# Nanobody substitutions against a Pseudonocardiaceae YlxR domain-containing protein

Target, YlxR domain-containing protein: MVRRRGSVFTHDGPVRTCIGCRARTSYAELLRVVAVDGTVIPDTRRRLPGRGAWLHPDPQCLRNAEKRRAFPRALRARGALDVEGVREHVERFGKTVAGSPRDRHEARKQVDPS

Starting nanobody, numbered sequentially: QVQLQESGGGLVQPGGSLRLSCAASGSILYIYIMGWYRQVPGKERELVATISASGSTKFADSARGRFTISRGNAKNTVYLQMNNLKPEDTAVYYCWSIVYPDDVEKTWGQGTQVTVSS

Backbone model:
């Protein structure tokens, strides 16, 4: 068995498909979203229970996902979903997800202190 | 830290009305959704109604047509107007919310008792 967990690969996390652009990307670069009672919630800490979907946190991927009705399909929702919370996040808060370049900068400092 | 403060519960006769209020406070940049669940002792909490930041609403079948939900002007407060109350509406009603940045799971209030009895 080839063990890859202990090696320093640049993409140790899982790969996910962005529902906007359909690219397969390291999940560290994607925003997880979850439907809660008909509303799609950004799950920035990746702790909300239930089925998630993954999206680049940028306006183009959001527009593509809405145009293609990707949220109901990926989240297995039966009814219409309110995506305004995701839009607010992308527009006001959000080019940053877990594992951002700023987080990797902090990790480099931690890895090479002494 | 988000805190939810509920009010408006009480004892009412069948056919009566109550209005519940819930105010959210703390470190809140955005409220994605607020709403109400209720719980009868020995049973799981069940949805009553929710309202999103955009004003989209959802109701349990048991509440549809009798209850309405709204947000206050500041959007940190939610109201549940309950009309034509029935004995089966007797429960503890919990306000809940999901907010940004620090609340990635449902935050619950302490609950307010609604009792519908002659």
């Amino acid at each position: 068995m080839v063990r890859r967990r202990g090696s320093v690969f640049t993409h140790d996390g899982p790969v996910r498909t962005c529902i906007g652009c359909r690219a397969r990307t390291s999940y560290a670069e994607l925003l997880r979203v979850v439907a809660v009672d008909g509303t799609v919630i950004p799950d920035t800490r990746r702790r909300l229970p239930g089925r998630g979907a993954w999206l680049h946190p940028d306006p183009q991927c959001l527009r593509n996902a809405e145009k293609r009705r990707a949220f109901p399909r990926a989240l297995r929702a039966r009814g219409a979903l309110d995506v305004e919370g995701v839009r607010e996040h992308v527009e006001r808060f959000g080019k940053t997800v877990a594992g951002s370049p700023r987080d990797r900068h902090e990790a480099r400092k931690q890895v090479d202190p002494s | 830290q988000v805190q939810l403060q509920e009010s408006g519960g009480g004892l009412v006769q069948p056919g009566g009305s109550l209005r519940l209020s819930c105010a959210a406070s703390g470190s809140i940049l955005y409220i994605y959704i607020m709403g109400w669940y209720r719980q009868v002792p020995g049973k799981e909490r069940e949805l009553v109604a929710t309202i999103s930041a955009s004003g989209s609403t959802k109701f349990a079948d048991s509440a549809r047509g009798r209850f309405t939900i709204s947000r206050g002007n500041a959007k940190n407060t939610v109201y549940l107007q309950m009309n034509n109350l029935k004995p089966e509406d007797t429960a503890v009603y919990y306000c809940w919310s999901i907010v940004y940045p620090d609340d990635v799971e449902k935050t619950w209030g302490q609950g307010t008792q609604v009792t519908v009895s002659s």

All structures and binding effects described here were computed, not measured.

## Y to F at position 30, S to Y at position 54

Binder Y30 in CDR1 packed against target E88 and F93, while S54 in CDR2 hydrogen-bonded to target D82 and touched E84. Substituting both badly hurt predicted binding. No reliable pose emerged, leaving the lost hydroxyl at 30 and the added bulk at 54 both suspect.

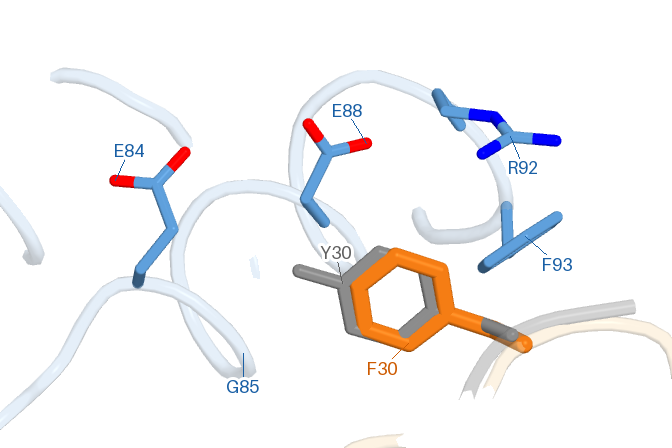
Y to F at position 30, overlaid on the earlier pose near target E88 and F93, with the old side chain gray, the new orange and target residues blue. The close-ups each come from a single predicted structure, whose polar contacts are dashed; the text follows the consensus of the predictions, so the two can differ.

## W to I at position 96, Y to T at position 100

In CDR3, binder W96 rested on target V36, and Y100 on T44, H89 and F93. This pair was predicted to bind far more loosely than the baseline. It could not be placed confidently, perhaps because two broad aromatic surfaces were removed together.

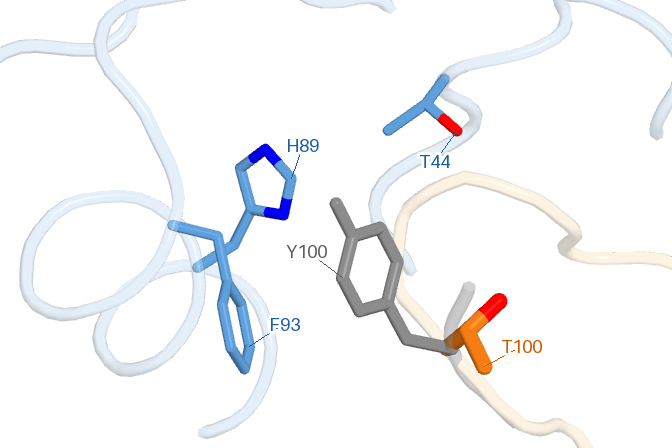
Y to T at position 100, overlaid on the earlier pose near target T44, H89 and F93.

## Y to N at position 30

This trial changed only binder Y30, which lay against target E88 and F93. Predicted binding went down sharply. No dependable pose remained; a short amide probably could not replace the ring's packing.

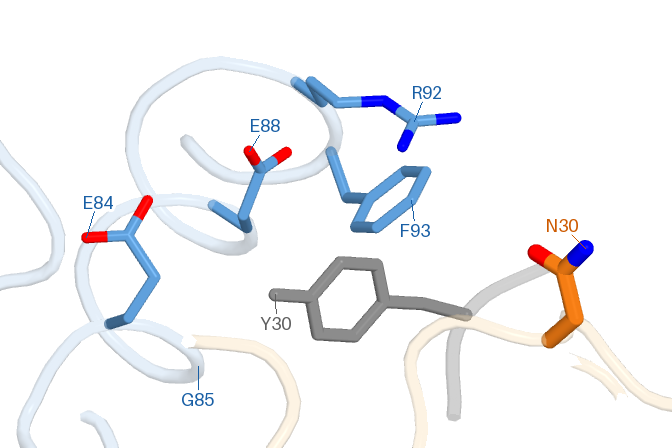
Y to N at position 30, overlaid on the earlier pose near target E88 and F93.

## Y to W at position 32

Binder Y32 in CDR1 packed against target I41, P42 and G85. With tryptophan there, predicted binding was greatly reduced. The pose was uncertain, but the larger ring may not have fitted.

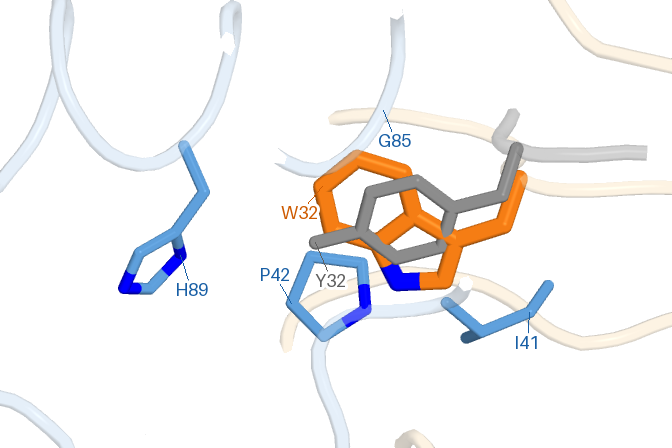
Y to W at position 32, with target I41, P42, G85 and H89.

## S to T at position 52

Binder S52 in CDR2 touched target T39 and hydrogen-bonded to D82. The threonine variant was expected to bind less readily. It kept both interactions, while binder S56 lost its packing on D82 and binder I33 and I98 gained contacts. These mixed shifts did not explain the decline.

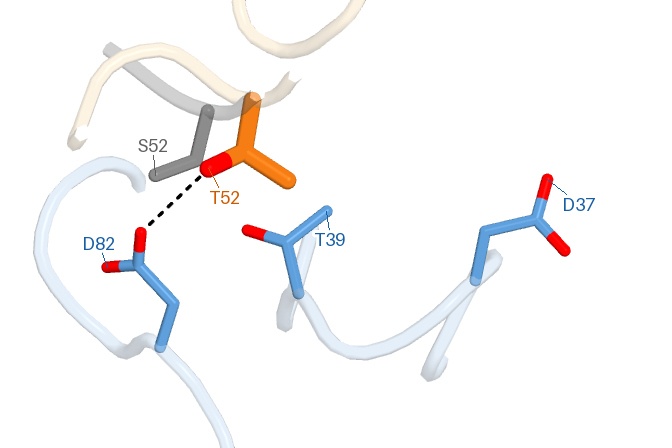
S to T at position 52, with target D37, T39 and D82.

## P to S at position 101

Binder P101 in CDR3 only grazed target R45. Of the baseline and the serine variant, the variant was the better predicted binder and became the new baseline.

S101 made no lasting target contact. However, binder Y32 and D103 gained hydrogen bonds to target H89 and T44, respectively, and I98 reached target I41, although binder T50 left D37. Removing proline's backbone constraint may have let the loop settle better.

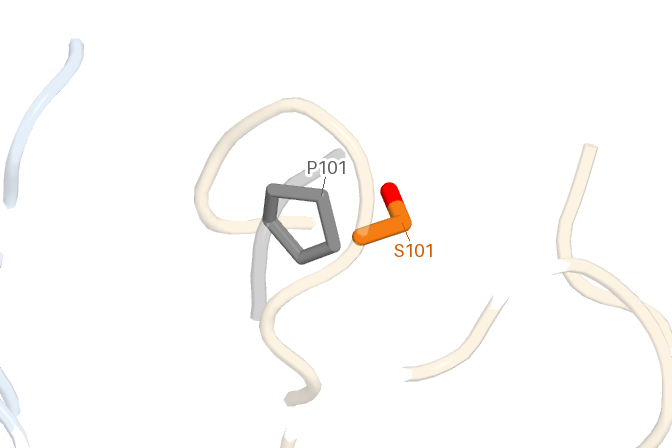
P to S at position 101, with no target residue near enough to draw.

## D to Y at position 103, V to Y at position 104

In CDR3, binder D103 formed a salt bridge with target R45 and a hydrogen bond with T44. V104 packed on T44 and bonded to it through its backbone. The double tyrosine substitution hurt predicted binding severely.

Y103 merely packed on R45. Y104 touched P42 and T44 and hydrogen-bonded to target H89, which lost its contacts with binder Y32 and Y100. The rings probably disrupted the loop's fit.

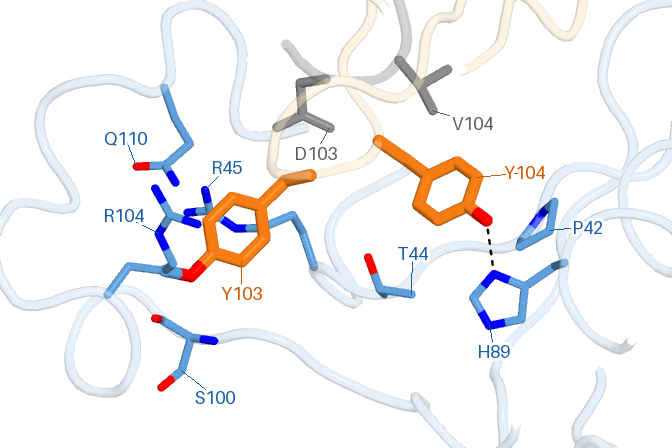
D to Y at position 103 and V to Y at position 104, with target P42, T44, R45 and H89.

## S to N at position 52, D to G at position 103

Binder S52 still contacted target T39 and D82, and D103 engaged T44 and R45. This pair was predicted to bind more tightly and became the baseline.

N52 hydrogen-bonded to both T39 and D82. G103 made little contact, but the backbone of binder V104 gained a bond to R45. Binder Y32 lost its bond to H89, and S54 and S56 lost some packing. The amide's reach, glycine's flexibility or both may have helped.

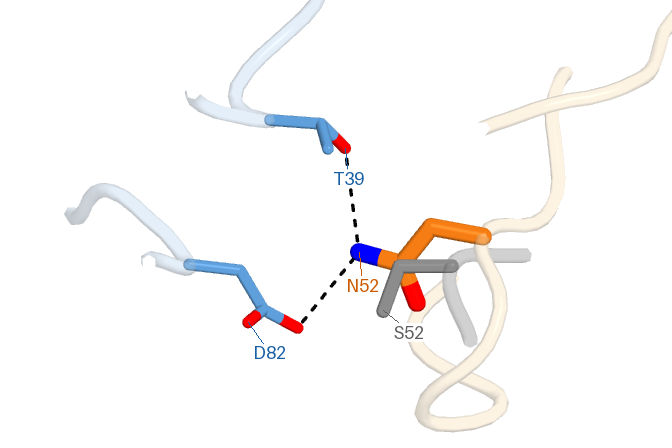
S to N at position 52, with target T39 and D82.

## D to R at position 102

Binder D102 in CDR3 only brushed target R45 in this baseline. With the charge reversed, predicted binding stayed about level, and the substitution was not kept. R102 found no steady partner and binder V104 lost its backbone bond to R45, suggesting that neither interaction contributed much.

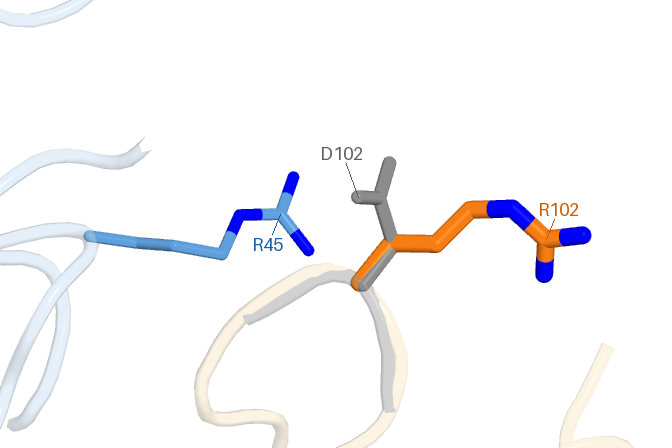
D to R at position 102, with target R45.

## K to R at position 58

Binder K58 in CDR2 lay against target D37. With arginine substituted, predicted binding was essentially maintained, and the baseline stood. R58 also packed on D37, as suited another long, positive side chain, and binder V104 picked up target P42.

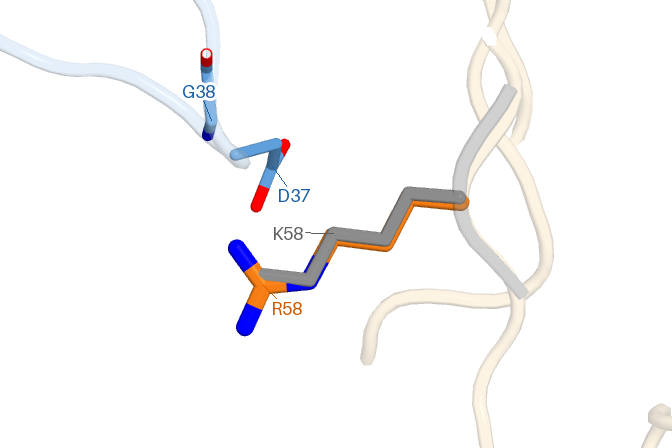
K to R at position 58, with target D37 and G38.

## Y to D at position 32

Binder Y32 still covered target I41, P42 and G85. The aspartate variant was expected to bind far less readily. The pose shifted, with D32 touching P42 and hydrogen-bonding to H89. A small, charged group probably suited this largely nonpolar patch poorly.

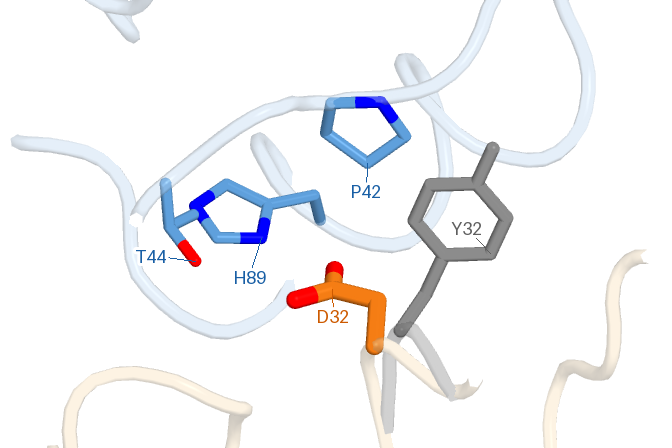
Y to D at position 32, with the old binder overlaid on the new pose near target P42, T44 and H89.

## Y to I at position 100, G to W at position 103

Binder Y100 packed against target H89 and F93, while G103 skimmed T44 and R45. Between this variant and the baseline, the prediction strongly favored the baseline.

I100 retained only F93, and W103 leaned on R45. Binder L29 and V104 lost backbone bonds to target R92 and R45, respectively, and N52 lost packing on T39. Either the missing ring or the added one could have unsettled the interface.

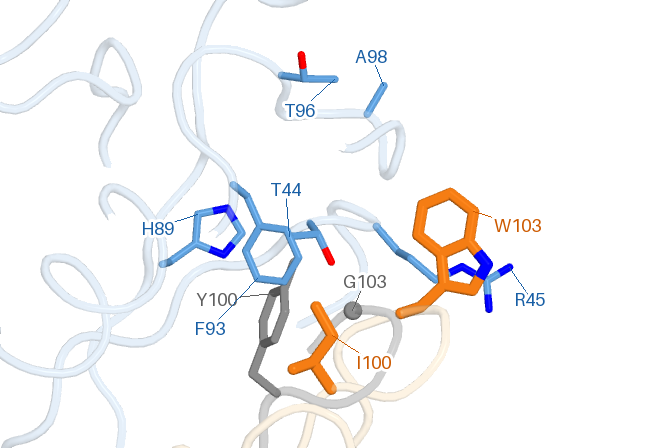
Y to I at position 100 and G to W at position 103, with target T44, R45, H89 and F93.

## K to R at position 58, V to S at position 104

Binder K58 touched target D37, while V104 packed on T44 and used its backbone to bond with T44 and R45. Together, these substitutions helped predicted binding, and both entered the baseline.

R58 stayed on D37. S104 kept the backbone bonds and added hydrogen bonds to the backbone of target P42 and T44, while binder I33 and I98 gained packing on target I41 and L48, respectively. Since arginine alone had been neutral, serine's small, hydrogen-bonding side chain probably supplied the gain.

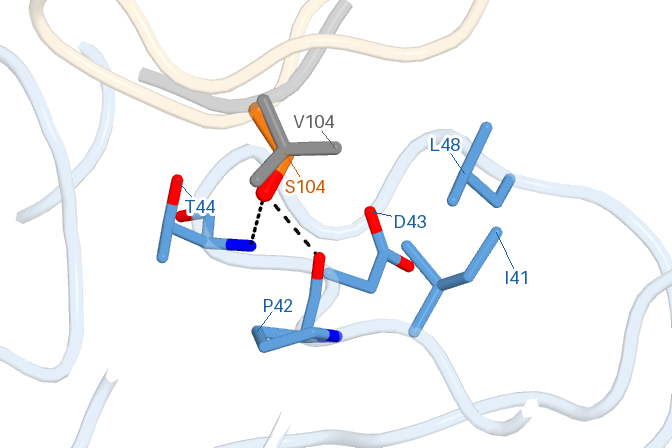
V to S at position 104, with target P42, D43 and T44.

## Y to T at position 30, I to S at position 33

In CDR1, binder Y30 packed on target E88, and I33 on I41. The variant was predicted to bind much more loosely than the baseline.

T30 scarcely reached E88 and R92, and S33 had no stable contact. Binder I98 left target L48, and S104 lost bonds to T44 and R45. Shrinking both side chains probably removed packing that also steadied CDR3.

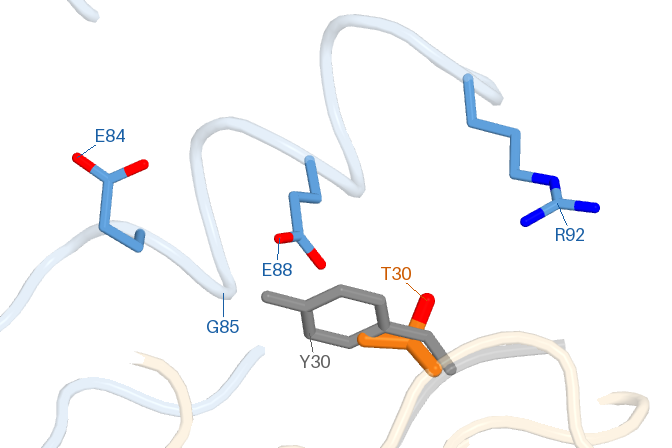
Y to T at position 30, with target E84, G85, E88 and R92.

## D to S at position 102

Binder D102 now formed a salt bridge with target R45. With serine there, predicted binding hardly moved, and the baseline was retained. S102 hydrogen-bonded to R45 instead, binder T50 regained D37, and S104 lost its backbone bond to R45. The negative charge appeared dispensable.

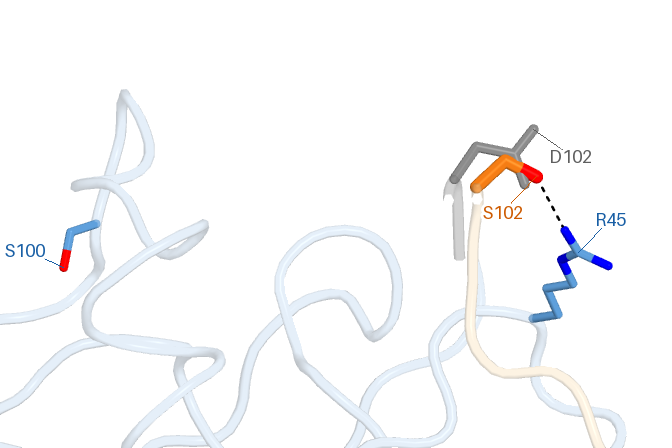
D to S at position 102, with target R45 and S100.

## S to D at position 101, S to H at position 104

Binder S101 lightly touched target R45, while S104 hydrogen-bonded with P42, T44 and R45. With both substituted, predicted binding was sharply reduced. No trustworthy pose emerged. Histidine may have been too large for serine's site, though the new charge could also have contributed.

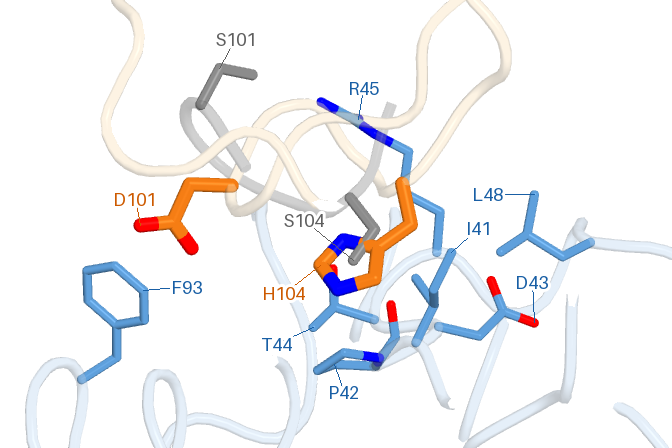
S to D at position 101 and S to H at position 104, overlaid on the earlier pose near target P42, T44 and R45.

## The final design and the target's preferences

The best design carried S to N at position 52, K to R at position 58, P to S at position 101, D to G at position 103 and V to S at position 104. It had a confidently modelled interface and far better predicted binding than the starting nanobody.

Final sequence: QVQLQESGGGLVQPGGSLRLSCAASGSILYIYIMGWYRQVPGKERELVATINASGSTRFADSARGRFTISRGNAKNTVYLQMNNLKPEDTAVYYCWSIVYSDGSEKTWGQGTQVTVSS

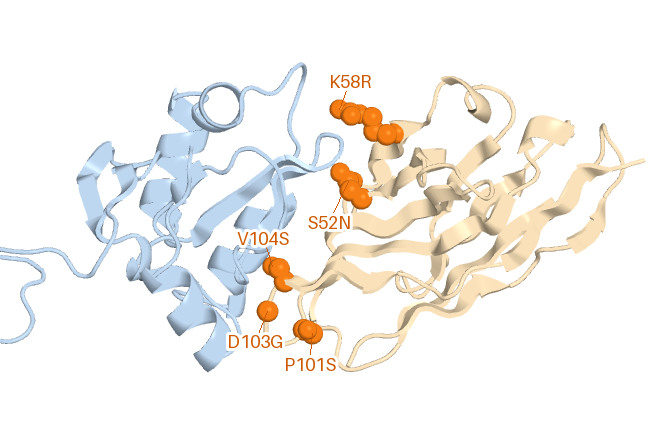
The final complex, with the target pale blue, the binder pale orange and the substituted side chains as orange spheres.

The predictions favored keeping tyrosine at binder position 30, against target E88, and at 32, against I41, P42 and G85. Paired substitutions less directly supported Y100 against H89 and F93, W96 against V36, and I33 against I41. Binder L29 and I98 added hydrophobic packing but were never varied.

At the polar sites, the predictions favored small side chains: asparagine at binder position 52, between target T39 and D82, and serine at 104, against the P42 and T44 backbone. Serine at 101 and glycine at 103 appeared to suit the loop, though N52 and G103 were only tested together. Position 58 accepted lysine or arginine, and 102 tolerated either charge or none.

The predictions argued against replacing the contacting aromatics, against threonine at 52 and, on the evidence of paired substitutions, against bulky rings at 54, 103 and 104.